Mutating a minibinder against a DUF86 domain-containing protein

Target, a DUF86 domain-containing protein from the DPANN group: MENRVGDKTKEIDSYLEELESFLPESLEAYKKQLDKKAACERYFEKIVEAVVDLAFLIIKKKKLKSPDNDKHAFEILENSNLLSHELSERLQDAKSMRNIIAHEYGEIDDEKVFHAVTEELIPDTKKFLGVVG

Starting binder, 82 residues: SPYYRLEEAAAILRGMDKSERLRLMRRVIYVLEKRGEAELVQIGKELFHELKRPGADPEAIFRERRAEIPPELGSLVVEEAQ

The two are predicted to dock like this:
């Protein structure tokens, strides 16, 4: 049980390092690099899924109420004072964005994805790991 | 000093970890691209890649390139760090 949380944390750290290694320096560069767009969307999904997995592992380890869904997992952590309200809401927003990306509602707005990755997912995930680690 | 803005920008970047530095520089480049400031965009991209290198020292980078970096780029780094 203890090692499962640690292992998931290391997995997420590896995804963040890999994502940061290939992210381009600007939105214009991102728009022109089709392989980087595909990789970025894939890593968004991988990181959000792993963050949700980590939340579930922590809930089970602390014997908290079983979540009804992925977003409810973050609310449970918030109600147990493990997450601030702000971080809980931002992680729930990341789950919503992951669902949009996974559904492929036609063309996804490159600017929205690039912003979500660089200004939201990466810093929020790092903050989550710092709080629960 | 004619380099005060660059010194301030470098000090801000020094206080950040690598991920924070690159995020800030992406924001700076984004603003410059929207303004159509192609020369400053190029300088920003060069600084981004230097800051990405292992062991990058922002103060050394800005000091060594001070004649090449316009002060308004330093001002923008400071502004976007807010």
């Amino acid at each position: 049980m203890e090692n499962r949380v640690g292992d998931k944390t290391k997995e997420i750290d590896s995804y963040l390092e890999e994502l940061e290694s290939f992210l381009p320096e600007s939105l214009e560069a991102y728009k022109k690099q089709l392989d980087k767009k595909a990789a970025c969307e894939r890593y968004f999904e991988k990181i959000v899924e792993a963050v949700v997995d980590l939340a579930f592992l922590i809930i089970k380890k602390k014997k908290l109420k079983s979540p009804d869904n992925d977003k409810h997992a973050f609310e449970i952590l918030e109600n147990s004072n493990l997450l601030s309200h702000e971080l809980s809401e931002r992680l729930q927003d990341a789950k919503s964005m992951r669902n949009i990306i996974a559904h492929e509602y036609g063309e996804i707005d490159d600017e929205k994805v690039f912003h979500a990755v660089t200004e939201e997912l990466i810093p929020d995930t790092k903050k989550f790991l710092g709080v629960v680690g | 000093s004619p380099y005060y803005r660059l010194e301030e920008a470098a000090a801000i970047l020094r206080g950040m970890d690598k991920s924070e530095r690159l995020r800030l520089m992406r924001r700076v480049i984004y603003v410059l691209e929207k303004r159509g400031e192609a020369e400053l965009v190029q300088i920003g991209k060069e600084l981004f890649h230097e800051l990405k290198r292992p062991g990058a020292d922002p103060e050394a980078i800005f000091r060594e390139r001070r004649a090449e970096i316009p002060p308004e780029l330093g001002s923008l780094v400071v502004e976007e760090a807010q």

The site centered on the target's Leu23–Ser26 loop and the helices beside it, where acidic residues such as Glu20 and Glu25 lay near nonpolar ones such as Phe114 and Pro123. The binder faced it with its second and third helices. All structures and binding effects here came from computer prediction, not laboratory measurement. Each candidate was built on, and compared with, the baseline, meaning the best design up to that point.

Candidate 1. With threonine in place of Glu33, tyrosine in place of Lys45 and asparagine in place of His49, the binder was predicted to perform worse than the baseline. Glu33 had hydrogen-bonded to target Ser26, despite sitting near the like-charged Glu28. Lys45 had rested against target Glu25, which His49 only grazed. The variant had no reliable pose, and no single mutation could be blamed.

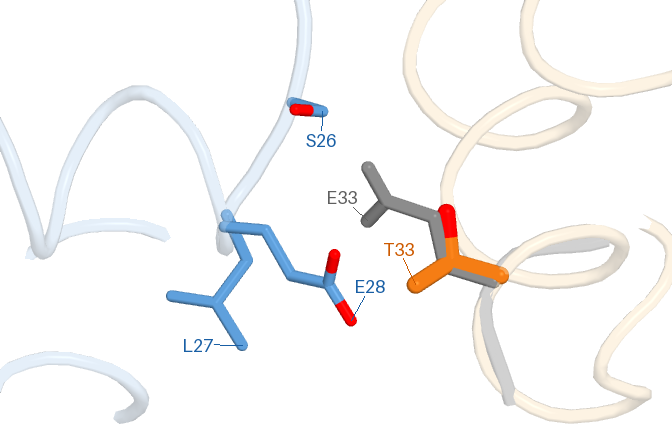
Threonine in place of Glu33, overlaid on the baseline pose near target Ser26, Leu27 and Glu28, with the old side chain gray, the new one orange and target residues blue. Only one of the repeated predictions is pictured each time, with dashes for its possible hydrogen bonds; the discussion ignores those that don't recur across predictions.

Candidate 2. Proline in place of Lys52 was a drop, with poorer predicted binding. Lys52, on helix 3, had hydrogen-bonded to the backbone of target Ser21. Proline cannot donate that bond and tends to distort helices, either of which might explain the uncertain docking.

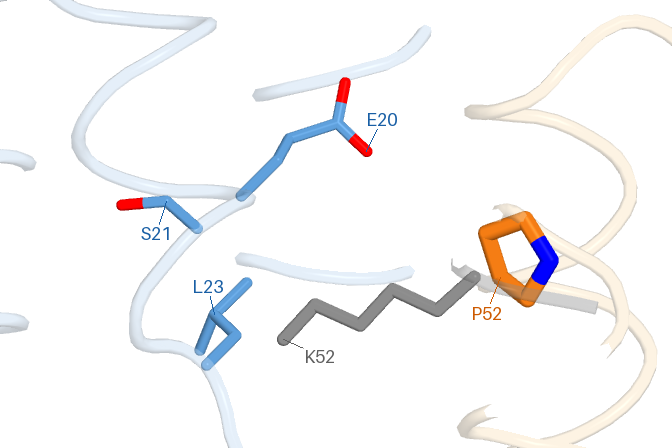
Proline in place of Lys52, overlaid on the baseline pose near target Glu20, Ser21 and Leu23.

Candidate 3. With leucine in place of Glu59, the modelled interface became neither stronger nor weaker. Neither side chain at this helix 4 position made lasting contact with the target, and the baseline stayed.

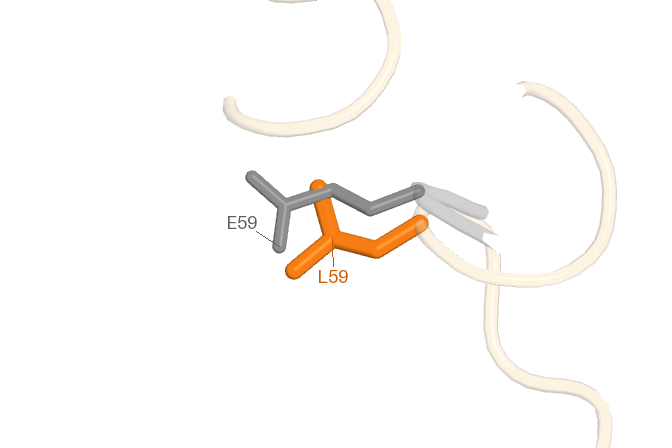
Leucine in place of Glu59, with no target residue close enough to draw.

Candidate 4. Phenylalanine in place of Tyr30, arginine in place of His49 and alanine in place of Leu51 together undermined the predicted interaction. Tyr30, on helix 2, had leaned on target Leu27 and hydrogen-bonded to Glu111, while His49 and Leu51 had made little or no contact. Losing the tyrosine hydroxyl was one possible cause, but it was not tested alone and the pose was uncertain.

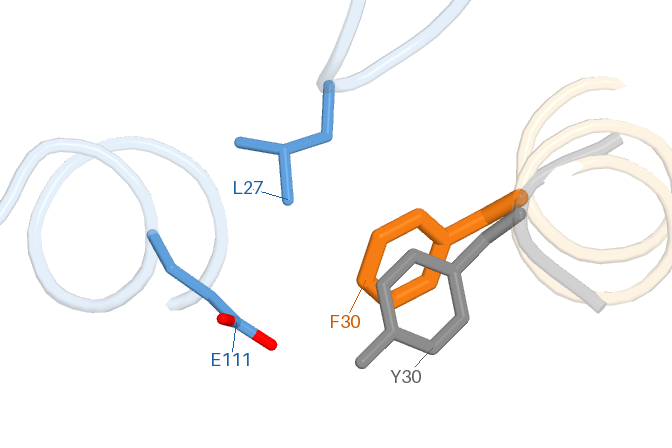
Phenylalanine in place of Tyr30, overlaid on the baseline pose near target Leu27 and Glu111.

Candidate 5. Given glutamate in place of Tyr30, the binder was expected to bind worse. No dependable pose emerged. Glutamate probably gave up the ring's packing on target Leu27 and brought a repelling charge toward Glu111.

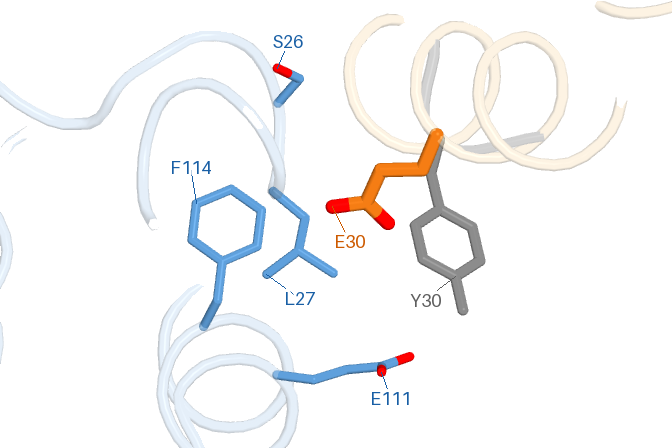
Glutamate in place of Tyr30, overlaid on the baseline pose near target Leu27, Glu111 and Phe114.

Candidate 6. Put simply, histidine in place of Arg26 made the binder stick less tightly in the prediction. From helix 2, Arg26 had touched target Leu23, Glu25, Phe114 and Thr118 and hydrogen-bonded to the Pro24 backbone. Shorter and mostly neutral, histidine likely could not span that acid-flanked patch, though its placement was unresolved.

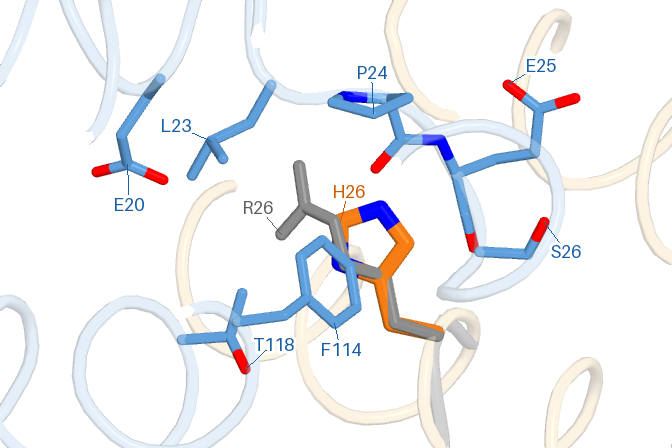
Histidine in place of Arg26, overlaid on the baseline pose near target Pro24, Glu25, Phe114 and Thr118.

Candidate 7. The variant with tryptophan in place of Ile29, arginine in place of Glu33 and alanine in place of Lys45 was predicted to perform worse than the baseline. Ile29 and Lys45 had both lain against target Glu25, and Glu33 had bonded to Ser26. Arginine might have been expected to suit nearby target Glu28, but without a trustworthy pose the three effects could not be separated.

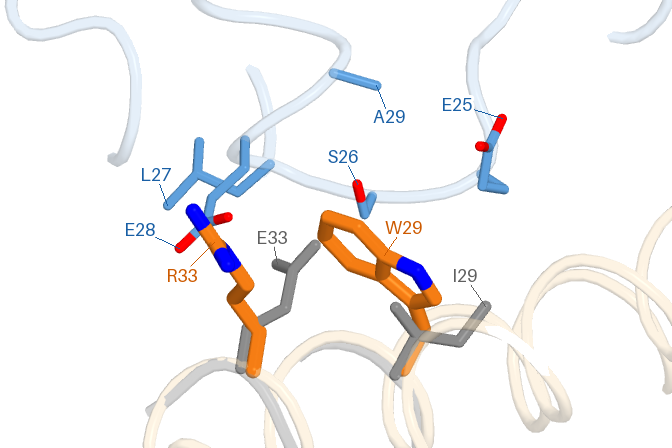
Arginine in place of Glu33 and tryptophan in place of Ile29, overlaid on the baseline pose near target Glu25, Ser26 and Glu28.

Candidate 8. Alanine in place of Lys45, on its own, was a keeper: predicted binding improved, and it became the baseline. Alanine still touched target Glu25, while binder Phe48 gained packing on Pro24 and His49 a hydrogen bond to Glu25. The smaller side chain may have let helix 3 settle against the loop. That apparently outweighed losing the bond from binder Ser19 to target Lys126 and Arg26's contact with target Leu23. Candidate 7's trouble therefore probably involved its other mutations.

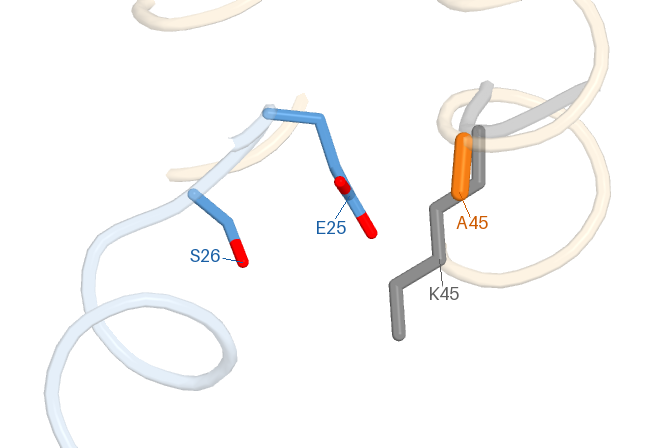
Alanine in place of Lys45, beside target Glu25 and Ser26.

Candidate 9. With valine in place of Ser19, the predicted interface became far weaker. Ser19, on helix 2, had hydrogen-bonded to target Glu20 and touched Lys126. Valine lacks the hydroxyl, which this baseline may have depended on, but the pose was too uncertain to tell.

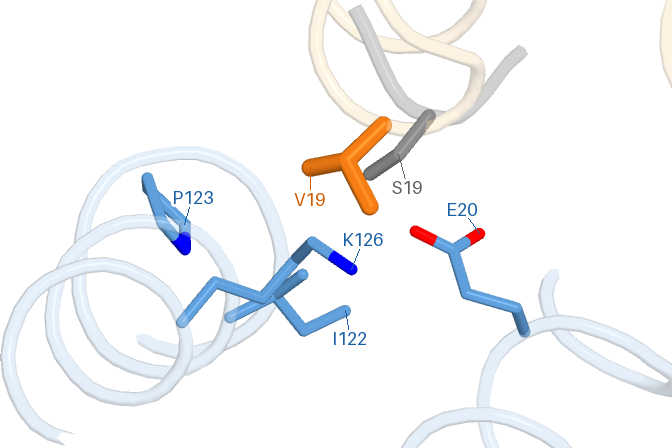
Valine in place of Ser19, near target Glu20, Ile122, Pro123 and Lys126.

Candidate 10. Tyrosine in place of Arg27 severely undermined the computed interaction and left the docking in doubt. Arg27, also on helix 2, had lain against target Glu119, and a neutral ring presumably suited that acid less than a flexible, positive side chain did.

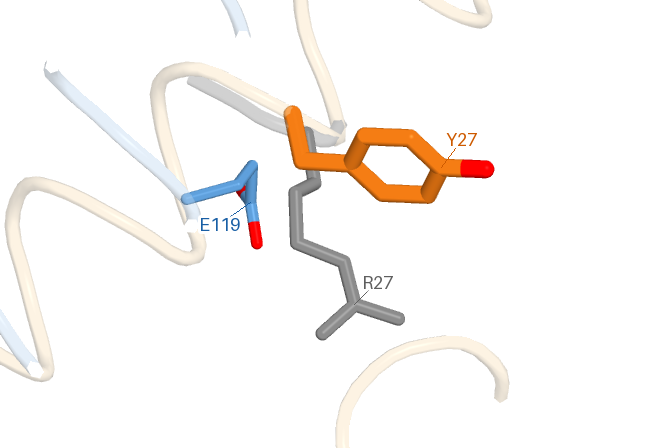
Tyrosine in place of Arg27, overlaid on the baseline pose near target Glu119.

Candidate 11. Given tryptophan in place of Arg26, the binder was expected to bind far worse, and it found no convincing pose. Arginine had still been bonding to the target's Pro24 backbone and touching Glu25, Phe114 and Thr118. As with histidine, a ring seemed a poor substitute for its reach and charge.

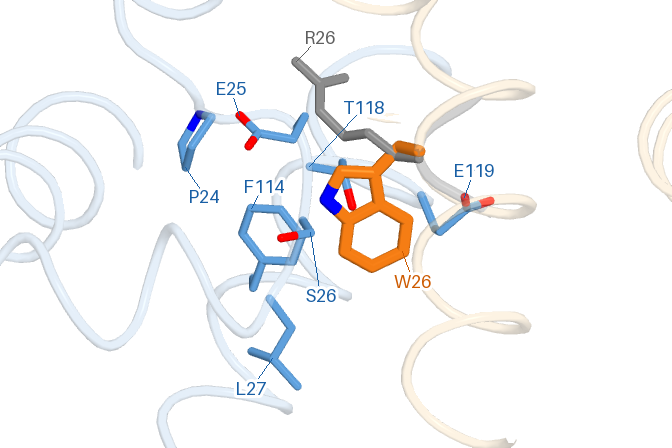
Tryptophan in place of Arg26, overlaid on the baseline pose near target Pro24, Glu25, Phe114 and Thr118.

Candidate 12. Glutamine in place of Lys52 made the binder stick far more tightly in the prediction, and it was carried forward with Ala45. Lysine had bonded to the backbone of target Ser21. Glutamine kept packing on Ser21 but bonded to the backbones of both Glu20 and Leu23. Its amide can donate and accept hydrogen bonds, which plausibly suited this exposed main chain. Binder Arg23 lost contact with target Pro123, and Glu33 with Glu28.

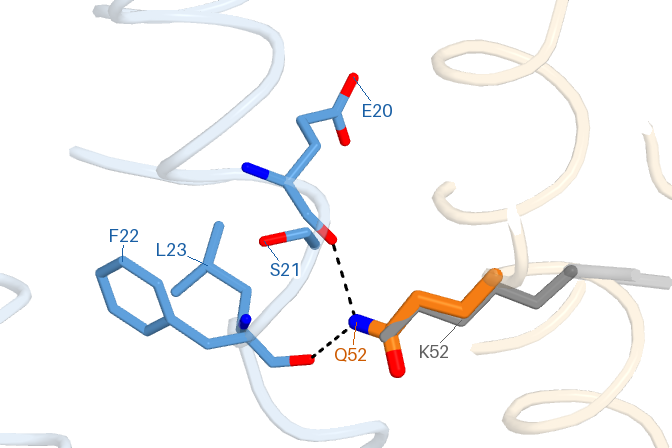
Glutamine in place of Lys52, beside target Glu20, Ser21, Phe22 and Leu23.

Candidate 13. The variant with valine in place of Ser19, tyrosine in place of Phe48 and leucine in place of Glu59 was predicted to outperform the baseline, and replaced it. Val19 traded serine's hydrogen bond for packing on target Leu16, Glu20 and Lys126. Tyr48 kept phenylalanine's contacts with Pro24 and Glu25, and added packing on Leu23 and a bond to its backbone. Leu59 stayed clear of the target.

Elsewhere, binder Asp17 formed a salt bridge with target Lys126, Leu22 met Glu20, and Arg23 regained Pro123 but lost a salt bridge to Glu119. Arg26 let go of Pro24 and Phe114, and now paired with target Glu20. No mutation could take sole credit, but valine's very different showing in candidate 9 suggested that it depended on its company, perhaps Gln52 or Tyr48.

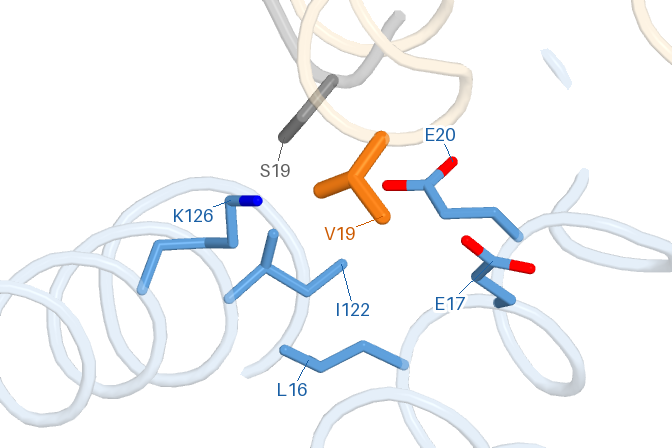
Valine in place of Ser19, near target Leu16, Glu20 and Lys126.

Candidate 14. Leucine in place of the binder's own Glu20 was a drop, with weaker predicted binding. The glutamate had only brushed target Lys126, and leucine made no lasting contact. Binder Arg23 recovered its salt bridge to Glu119, but Val19 lost target Leu16 and Tyr48 its packing on Leu23. A longer-range attraction to Lys126 may have helped position the helix.

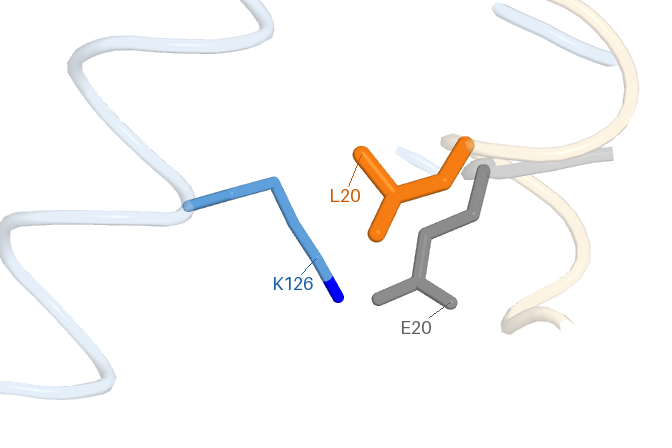
Leucine in place of binder Glu20, near target Lys126.

Candidate 15. With valine in place of Leu22, lysine in place of Arg23 and serine in place of Arg26, the modelled interface became far weaker and the pose unreliable. Leu22 had touched target Glu20, and Arg23 Pro123. Arg26 had paired with Glu20 while packing on Leu23, Glu25 and Thr118, so its loss was the likeliest cause, though not isolated here.

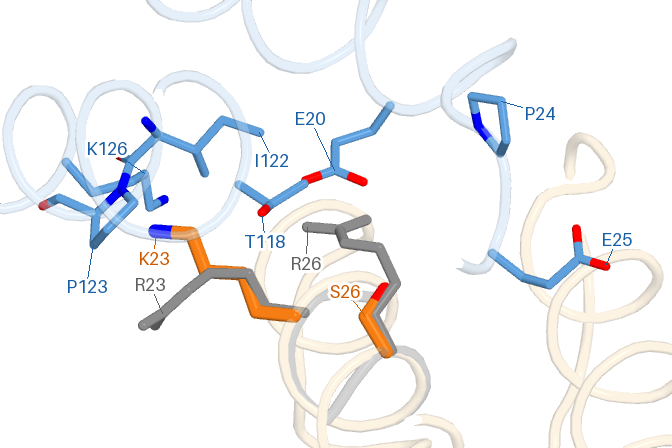
Serine in place of Arg26 and lysine in place of Arg23, overlaid on the baseline pose near target Glu20, Glu25, Thr118 and Pro123.

Candidate 16. Phenylalanine in place of Val19, valine in place of Arg26 and lysine in place of Gln52 badly undermined the predicted interaction, leaving no credible pose. The set put a bulky ring where valine had fitted against target Leu16, removed arginine's salt bridge to Glu20 and gave up glutamine's backbone bonds. Any of these could have contributed.

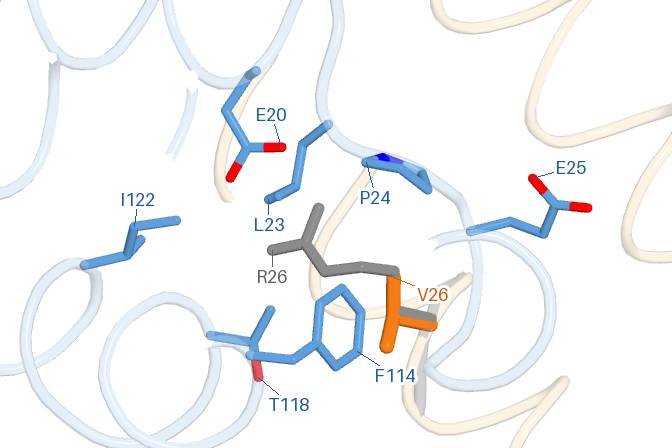
Valine in place of Arg26, overlaid on the baseline pose near target Glu20, Leu23, Glu25 and Thr118.

The best design was candidate 13, carrying Val19, Ala45, Tyr48, Gln52 and Leu59. It had a confidently modelled interface and far better predicted binding than the start.

Its sequence: SPYYRLEEAAAILRGMDKVERLRLMRRVIYVLEKRGEAELVQIGAELYHELQRPGADPLAIFRERRAEIPPELGSLVVEEAQ

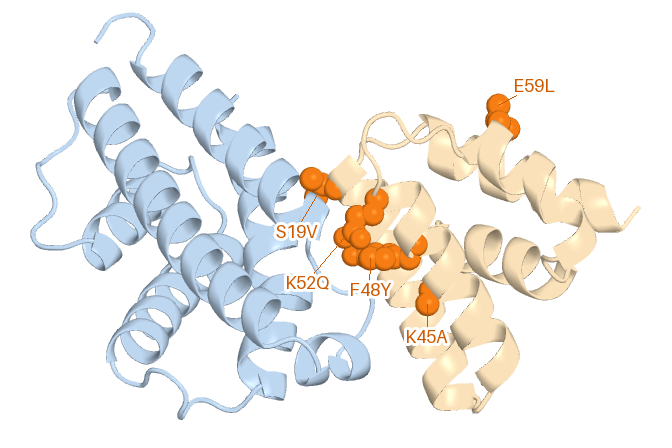
The final complex, with the target pale blue, the binder pale orange and side chains that differ from the start as orange spheres.

Overall, the predictions favored a binder that gripped the target's Glu20–Glu25 stretch with two helices. On helix 3, the best-supported choices were a small residue at 45, beside target Glu25, and glutamine at 52, bonding to the target backbone. Tyr48 added a ring and another backbone bond, and His49 bonded to Glu25. On helix 2, position 26 called for arginine's length and charge, as every variant that replaced it fared worse. Leu22, Arg23 and Ile29 supplied packing, while acidic binder residues at 17 and 20 suited target Lys126. Valine at 19 was favored only alongside other mutations.

The predictions argued against rings at 26 or 27, proline at 52, glutamate at 30 and leucine at 20. Position 59, away from the interface, made little difference when changed alone.